A tyrosine sits near one end of a helical patch on the regulatory protein RecX from Fastidiosibacteraceae, in the company of leucines, lysines, glutamines and a second tyrosine. This patch is the site for a 112-residue nanobody.

Target sequence, possibly a single domain of the protein: MSLDNANITDNILLENKARRIIESNQDISTGALIDKLKKKAIPQSMIDKLVIVDEAQQLNNVLRRISSKYPLIKGKTDYDKKQKLLKYLLGKGFDYQLVQKGIDGYFNKNNG

Starting nanobody: EVQLVESGGGLVQAGGSLRLSCVASGIIIKDYTMAWYRQPPGNERDWVATIIDDDTYYADSVKGRFTVSRDNAKNTLYLQMNSLEPEDTATYYCWDWLRDIWGQGTLVTVSS

Folding the sequences together gives this model.
């Protein structure tokens, strides 16, 4: 039946679309990537199959954003600025433990 | 002097509930990042939950069962633990993320 072949072809095309979105968005958080896929009507089951969290890549993404964002953050104290940075990174959809690791690594490197 | 003092631990049957408290002195915990960690017998400390302003974050192993909250008027952090399992047996610590200040801990034992 041609419907079965059409469903297979449509699923392959949708999967290829999802893979292109994933490949084009290597520099954002996993949370933000998932949001983009959902907005493009990619089913949750396909997202679960195709999105593989690379912790090293995500940590590098976090560290780059710390380096670029922290000099721009204003606050009354160092604590205030670091808390704003924490909120910023979590607001971008990065995992909490990864954000904590990135912040600790970035500032401990500077303290020796 | 900054101090964090945990209380509310004890022996509880599996499936039961406990509410832990962490009273802070020498600091005001309003709008600061506070966390709960736990140390199972013979193991390293594991992250449990974090509260930042009104936003909460949980380890996967406790999500849906534990709730972190605070009462700013009492300068107190809470951990509501429901549906407790023997694997939740640990000494529980509250932690001031930025100042790296730990409480003394309160022991929770969950029997099967």
């Amino acid at each position: 039946m041609s419907l079965d072949n059409a469903n297979i072809t449509d699923n392959i095309l949708l999967e290829n679309k999802a893979r292109r979105i994933i490949e084009s968005n290597q520099d954002i958080s996993t949370g933000a990537l998932i949001d983009k896929l959902k907005k493009k009507a990619i089913p949750q089951s396909m997202i679960d199959k195709l999105v593989i969290v690379d912790e090293a890549q995500q940590l590098n993404n976090v560290l780059r954003r710390i380096s670029s964002k922290y000099p721009l953050i204003k606050g009354k104290t160092d604590y205030d600025k670091k808390q704003k940075l924490l909120k910023y990174l979590l607001g971008k959809g990065f995992d909490y433990q990864l954000v904590q690791k990135g912040i600790d690594g970035y500032f401990n490197k500077n303290n020796g | 002097e900054v101090q964090l003092v945990e209380s509310g631990g004890g022996l509880v049957q599996a499936g039961g509930s406990l509410r832990l408290s962490c009273v802070a002195s020498g600091i005001i915990i309003k709008d600061y990042t506070m966390a709960w960690y736990r140390q199972p017998p013979g193991n390293e400390r594991d992250w449990v939950a974090t509260i930042i302003d009104d936003d909460t974050y949980y380890a996967d192993s406790v999500k849906g069962r534990f709730t972190v909250s605070r009462d700013n008027a009492k300068n107190t952090l809470y951990l509501q633990m429901n549906s407790l399992e023997p694997e939740d047996t640990a000494t529980y610590y509250c932690w001031d993320w930025l100042r790296d200040i730990w409480g003394q801990g309160t022991l929770v034992t969950v029997s099967s």

All structures and effects here are computed, with outcomes taken from a model's assessment of the interface, and none is measured. Numbering runs sequentially along each chain and follows no antibody scheme.

At the start, the nanobody's CDR1 lies by target Y79 and Q83, and its CDR2 by L86, K87, L90 and Y96. CDR3 reaches from Y79 to I103. In the framework, binder W47 rests on target Y96 and Q97, and binder Y37 hydrogen-bonds to target Q100. Each variant mutates the incumbent, the best design so far, and is compared with it.

## Variant 1: Y57I

The binder with Y57I should bind RecX less avidly than the incumbent. In CDR2, binder Y57 lies against target L90 and Y96. Isoleucine keeps the hydrophobic character but loses the broad ring, which may matter in these surroundings. The variant has no dependable docked structure, so that explanation is an inference. The starting design stays.

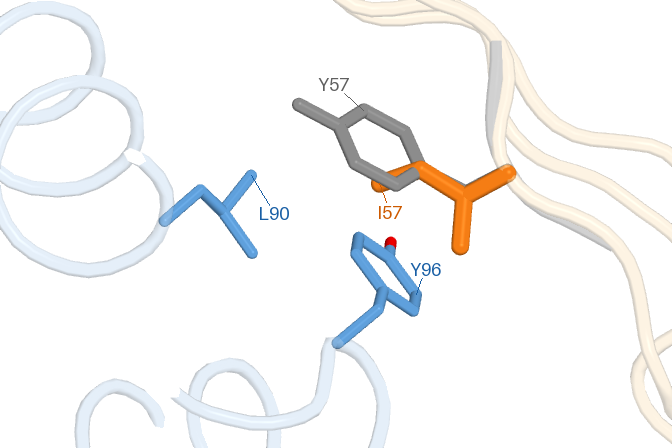
Y57I laid onto the earlier design's pose near target L90 and Y96, with the old side chain gray, the new one orange and target residues blue. Only one of the repeated predictions is pictured each time, with dashes for its possible hydrogen bonds; a bond that most other predictions lack is treated as absent in the text.

## Variant 2: Y32N and T50S

In this model, Y32N with T50S appears to leave the binder worse at binding. Binder Y32 in CDR1 rests on target Y79, while T50 in CDR2 touches and hydrogen-bonds to target Y96. Both replacements are smaller, and serine keeps the hydroxyl but drops a methyl. The complex is not confidently placed, and neither mutation can be blamed separately. Both are dropped.

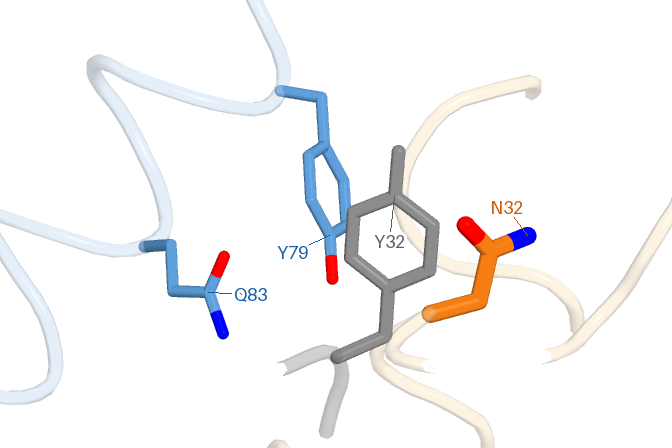
Y32N, with target Y79 and Q83.

## Variant 3: D53R

Relative to the incumbent, D53R is predicted to weaken the association. Binder D53 in CDR2 forms a salt bridge with target K87. Arginine reverses the charge, probably turning attraction into repulsion, though no reliable pose confirms this. Aspartate stays.

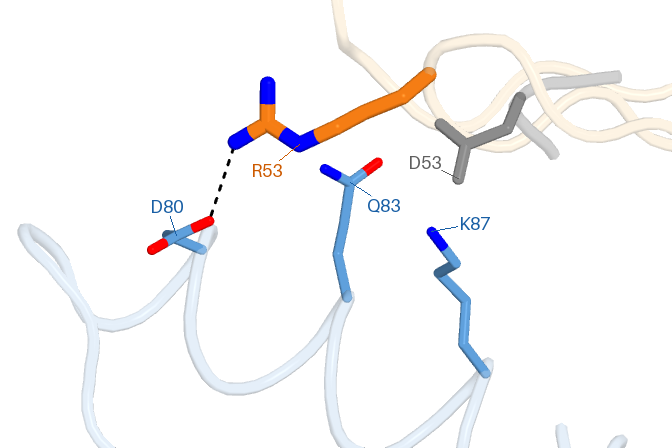
D53R, with target D80, Q83 and K87.

## Variant 4: L98V

With L98V, the nanobody should hold RecX less tightly than the incumbent does. Binder L98 in CDR3 sits against target Y79 and K82. The docking becomes uncertain, plausibly because the shorter valine cannot reach the ring and the lysine's hydrocarbon stem. The mutation is discarded.

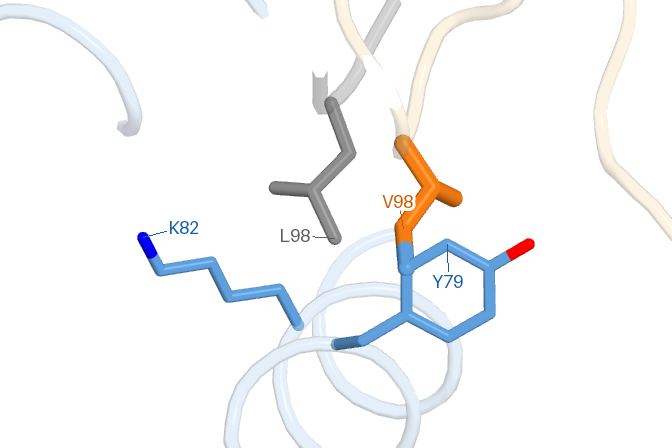
L98V, with target Y79 and K82.

## Variant 5: Y32K and Y57N

Y32K with Y57N appears, in the model, to make a poorer binder. The pair removes the rings that meet target Y79 on one side and L90 and Y96 on the other. A charged lysine and a small amide offer less nonpolar surface, but without a settled pose their separate costs are unknown. The incumbent stands.

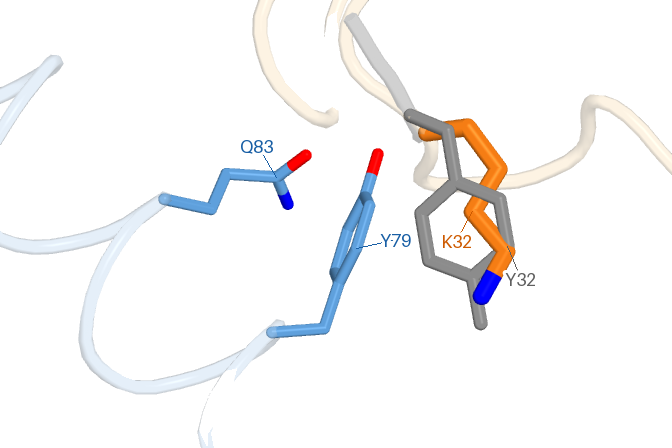
Y32K, with target Y79 and Q83.

## Variant 6: W97M

Against the incumbent, W97M weakens the predicted association. Binder W97 in CDR3 spans target L86, Q100 and I103. Methionine is hydrophobic too, but narrow and flexible, and the model cannot place the variant with confidence. The breadth and rigidity of the indole probably matter, and tryptophan stays.

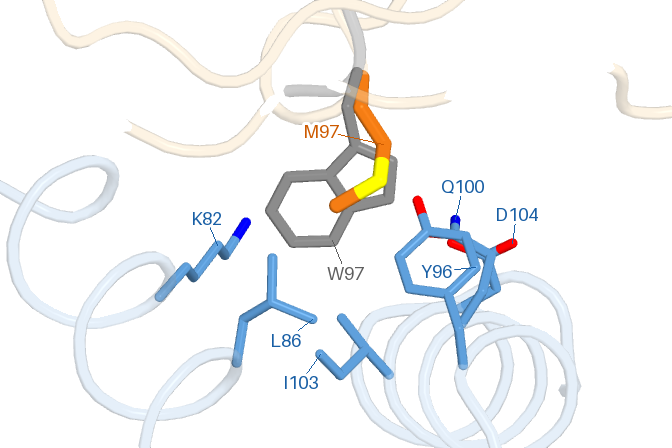
W97M, with target K82, L86, Y96, Q100, I103 and D104.

## Variant 7: Y57D

The binder carrying Y57D should bind less avidly than the incumbent. Aspartate brings a short, charged group to where the tyrosine covers target L90 and Y96. No convincing pose emerges, and the likely problem is the cost of stripping water from a carboxylate beside nonpolar surface. It is set aside.

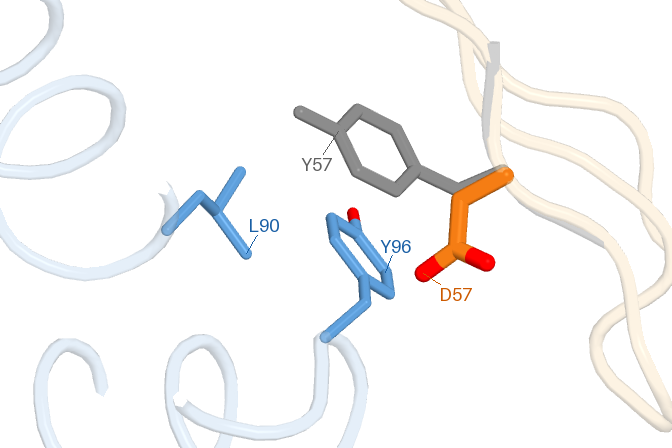
Y57D laid onto the earlier design's pose, with target L90 and Y96.

## Variant 8: Y32V and L98I

In this model, Y32V with L98I leaves the binder worse off. Both original residues lean on target Y79, and binder L98 also meets K82. The replacements branch close to the backbone and may cover this area less well. The binding arrangement is unresolved, and the two effects cannot be separated. Neither is kept.

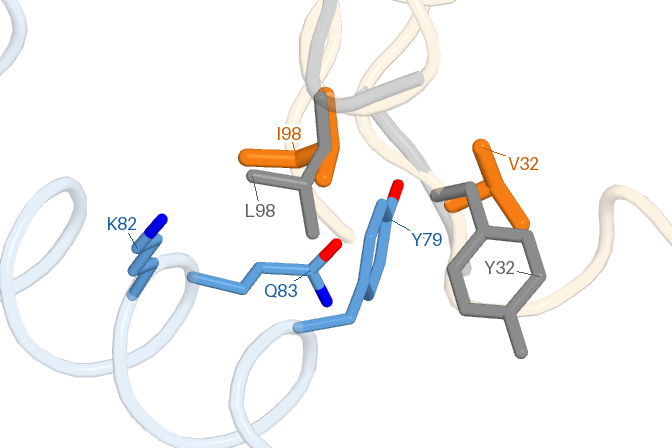
L98I and Y32V, with target Y79, K82 and Q83.

## Variant 9: T33I and I52T

Compared with the incumbent, T33I with I52T is expected to loosen the association. Binder T33 in CDR1 hydrogen-bonds to target Y79 and Q83 through its backbone, bonds to Q83 through its side chain, and touches L86. Binder I52 in CDR2 lies on L86 and K87. The exchange removes a bonding hydroxyl at one position and hydrophobic bulk at the other. Either could explain the poorly defined complex, and both are rejected.

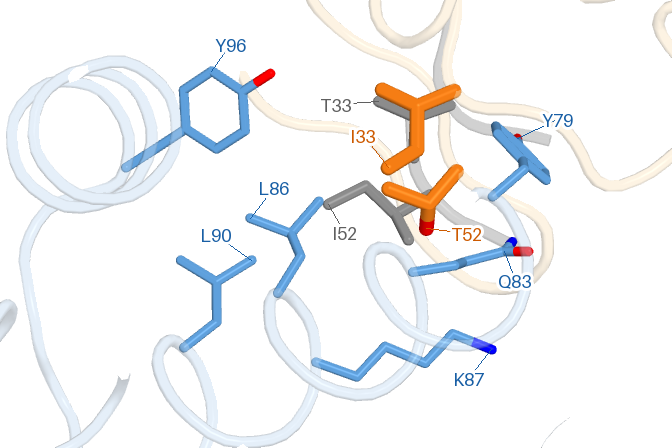
T33I and I52T, with target Y79, Q83, L86, K87, L90 and Y96.

## Variant 10: D31M and L98P

The nanobody with D31M and L98P should bind more weakly than the incumbent. Binder D31 in CDR1 contacts target Q83 through its backbone, which methionine could in principle still do. Proline shortens the reach toward target Y79 and K82 and constrains CDR3. That makes it the likelier culprit, but the mutations come together and yield no trustworthy pose. The incumbent remains.

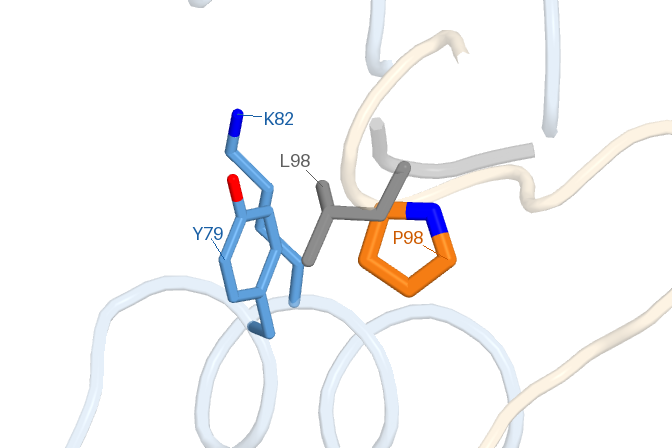
L98P, with target Y79 and K82.

## Variant 11: Y57M

Y57M appears to leave the modelled binder worse at binding. Methionine could offer target L90 and Y96 a nonpolar partner, yet the docking is again indeterminate. With the rest of the starting design unchanged, hydrophobicity alone does not seem to replace the tyrosine. Y57M is dropped.

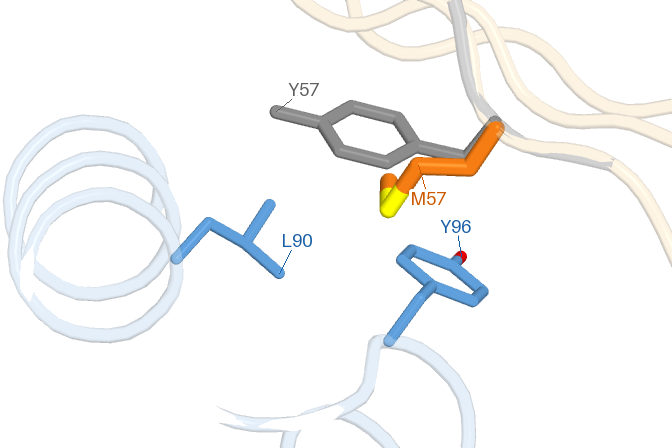
Y57M laid onto the earlier design's pose, with target L90 and Y96.

## Variant 12: D53E and L98Y

Relative to the incumbent, D53E with L98Y strengthens the predicted association. Binder E53 keeps the salt bridge to target K87 and, being longer, also hydrogen-bonds to Q83. Binder Y98 retains the leucine's contacts with Y79 and K82 and extends to target D78, which it both touches and hydrogen-bonds. Each mutation preserves an interaction while adding reach, so either may contribute.

The neighbors adjust as well. The backbone bond from binder D31 moves from target Q83 to Y79, binder I52 picks up Q83, and W97 picks up Y79. Target Q100 loses its bond to binder Y37 and its packing with W97. This variant becomes the incumbent.

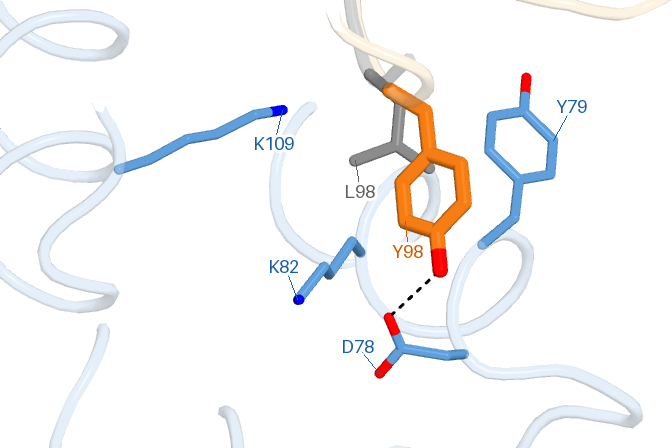
L98Y, with target D78, Y79, K82 and K109.

## Variant 13: I52M and W97I

The binder with I52M and W97I should bind far less avidly than the incumbent. Binder I52 lies across target Q83, L86 and K87. W97 is now modelled against Y79, K82, Q83 and L86, with a hydrogen bond to Q100 and a backbone bond to K109. Isoleucine can match neither the indole's area nor its side-chain bonding, and the flexible M52 may add to the loss. No stable placement is found, and neither mutation is kept.

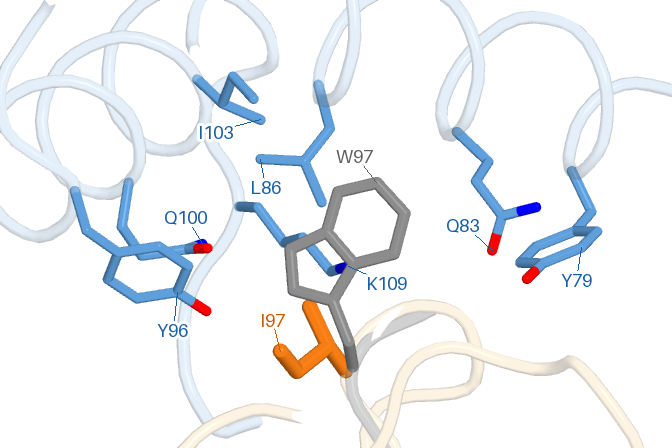
W97I laid onto the earlier design's pose, with target Y79, Q83, L86, Y96, Q100, I103 and K109.

## Variant 14: T50L and Y57I

In this model, T50L with Y57I appears to leave the binder better at binding. Binder L50 gives up threonine's hydrogen bond to target Y96 but still presses against that residue. I57 meets both L90 and Y96, whereas Y57 in the incumbent meets only L90. Elsewhere, binder E53 loses its bond to Q83.

Y57I alone is unfavorable in the starting design, so context matters. The larger L50 may complete a hydrophobic surface with I57, or the earlier D53E and L98Y may make the change tolerable. Both mutations join the incumbent.

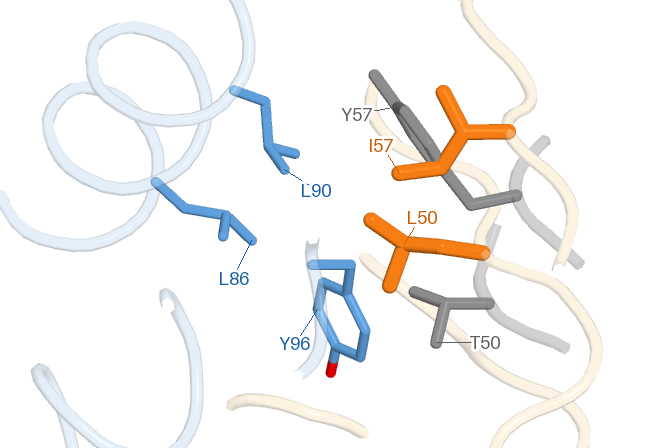
T50L and Y57I, with target L86, L90 and Y96.

## Variant 15: D100H

Measured against the incumbent within the model, D100H strengthens the association. Binder D100 in CDR3 has no persistent target contact, and histidine only grazes target D104. The contacts explain little here, although removing a negative charge near that aspartate could relieve repulsion. D100H is carried forward.

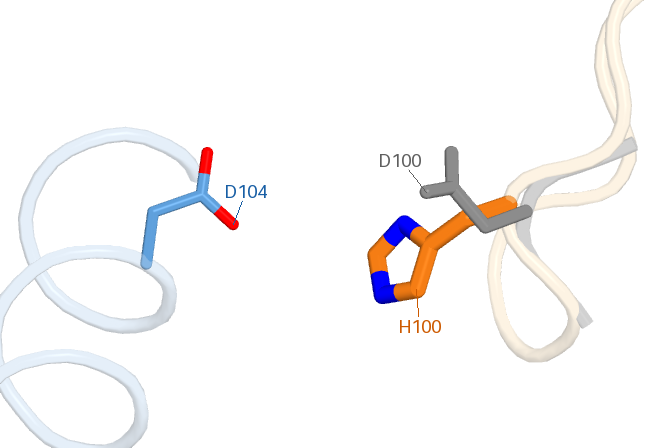
D100H, with target D104.

## Variant 16: W97Q and Y98L

With W97Q and Y98L, the nanobody should bind much more weakly than the incumbent. Glutamine might still hydrogen-bond to target Q100, but it lacks the indole face that covers Y79, K82, Q83 and L86. Returning to leucine removes the hydroxyl available to target D78. Both CDR3 rings go at once, and the model finds no credible complex. The incumbent stays.

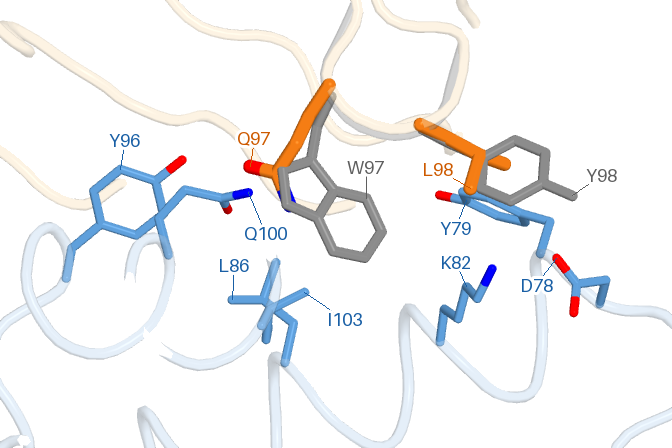
W97Q and Y98L laid onto the earlier design's pose, with target D78, Y79, K82, L86, Y96, Q100 and I103.

## Variant 17: W97Y and Y98N

W97Y with Y98N appears to make the modelled binder far worse. Tyrosine keeps a ring at binder position 97, though a smaller one, and asparagine is probably too short to span target D78, Y79 and K82. The pose is unreliable, and the pairing leaves open how W97Y would fare alone. Both are discarded.

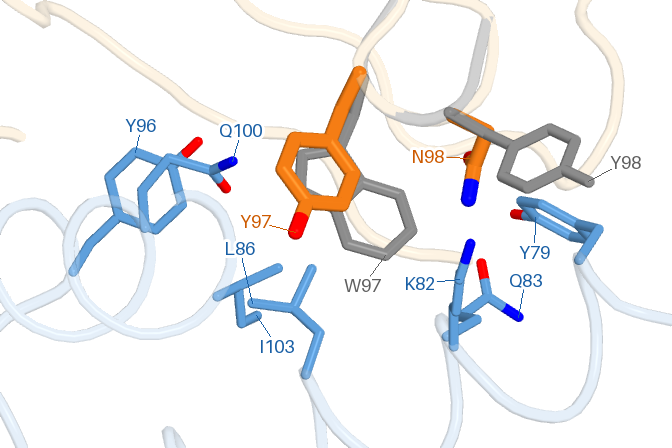
W97Y and Y98N laid onto the earlier design's pose, with target Y79, K82, Q83, L86, Y96, Q100 and I103.

## Variant 18: Y32N and M34L

Relative to the incumbent, Y32N with M34L leaves the predicted association about the same. Binder N32 only brushes target Y79, where the tyrosine packs against it. Position 34 in CDR1 has no lasting target contact with either side chain, and binder E53 gains packing on Q83. The ring at position 32 seems dispensable here, perhaps because W97 and Y98 also cover Y79, though M34L could be compensating. The incumbent is retained.

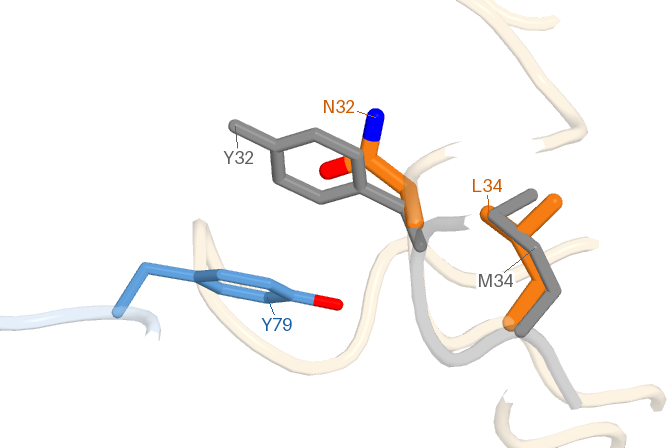
Y32N and M34L, with target Y79.

## The final design

The best design is variant 15, carrying T50L, D53E, Y57I, L98Y and D100H. It is predicted to bind far better than the starting nanobody, with moderate confidence in the modelled interface.

Final sequence: EVQLVESGGGLVQAGGSLRLSCVASGIIIKDYTMAWYRQPPGNERDWVALIIEDDTIYADSVKGRFTVSRDNAKNTLYLQMNSLEPEDTATYYCWDWYRHIWGQGTLVTVSS

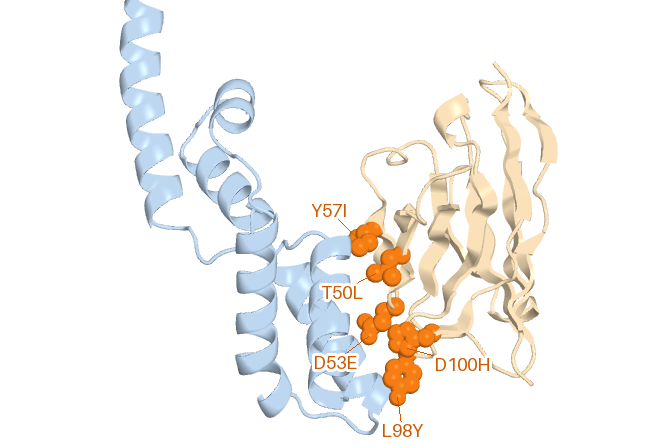
The whole final complex, with the target pale blue, the binder pale orange and side chains that differ from the start as orange spheres.

## What RecX wants from a binder

The predictions favor large aromatic side chains side by side in CDR3. Binder W97 covers target Y79, K82, Q83 and L86 and hydrogen-bonds to Q100, while Y98 lies along D78, Y79 and K82 and bonds to D78. Every variant that replaces W97 fares worse, as does every variant with a nonaromatic replacement at 98, although many carry a second mutation.

The models also favor a hydrophobic surface over target L86, L90 and Y96, supplied by binder W47, L50, I52 and I57, with L50 and I57 supported only as a pair. Position 53 suits an acid facing target K87. In CDR1, the backbones of D31 and T33 bond to target Y79, and the T33 hydroxyl bonds to Q83. Position 32 looks more forgiving in the final design, and histidine is preferred to aspartate at binder position 100.

The changes to avoid, on these predictions, are shrinking the CDR3 rings, placing a positive charge opposite target K87, and putting a small polar or charged residue against L90 and Y96.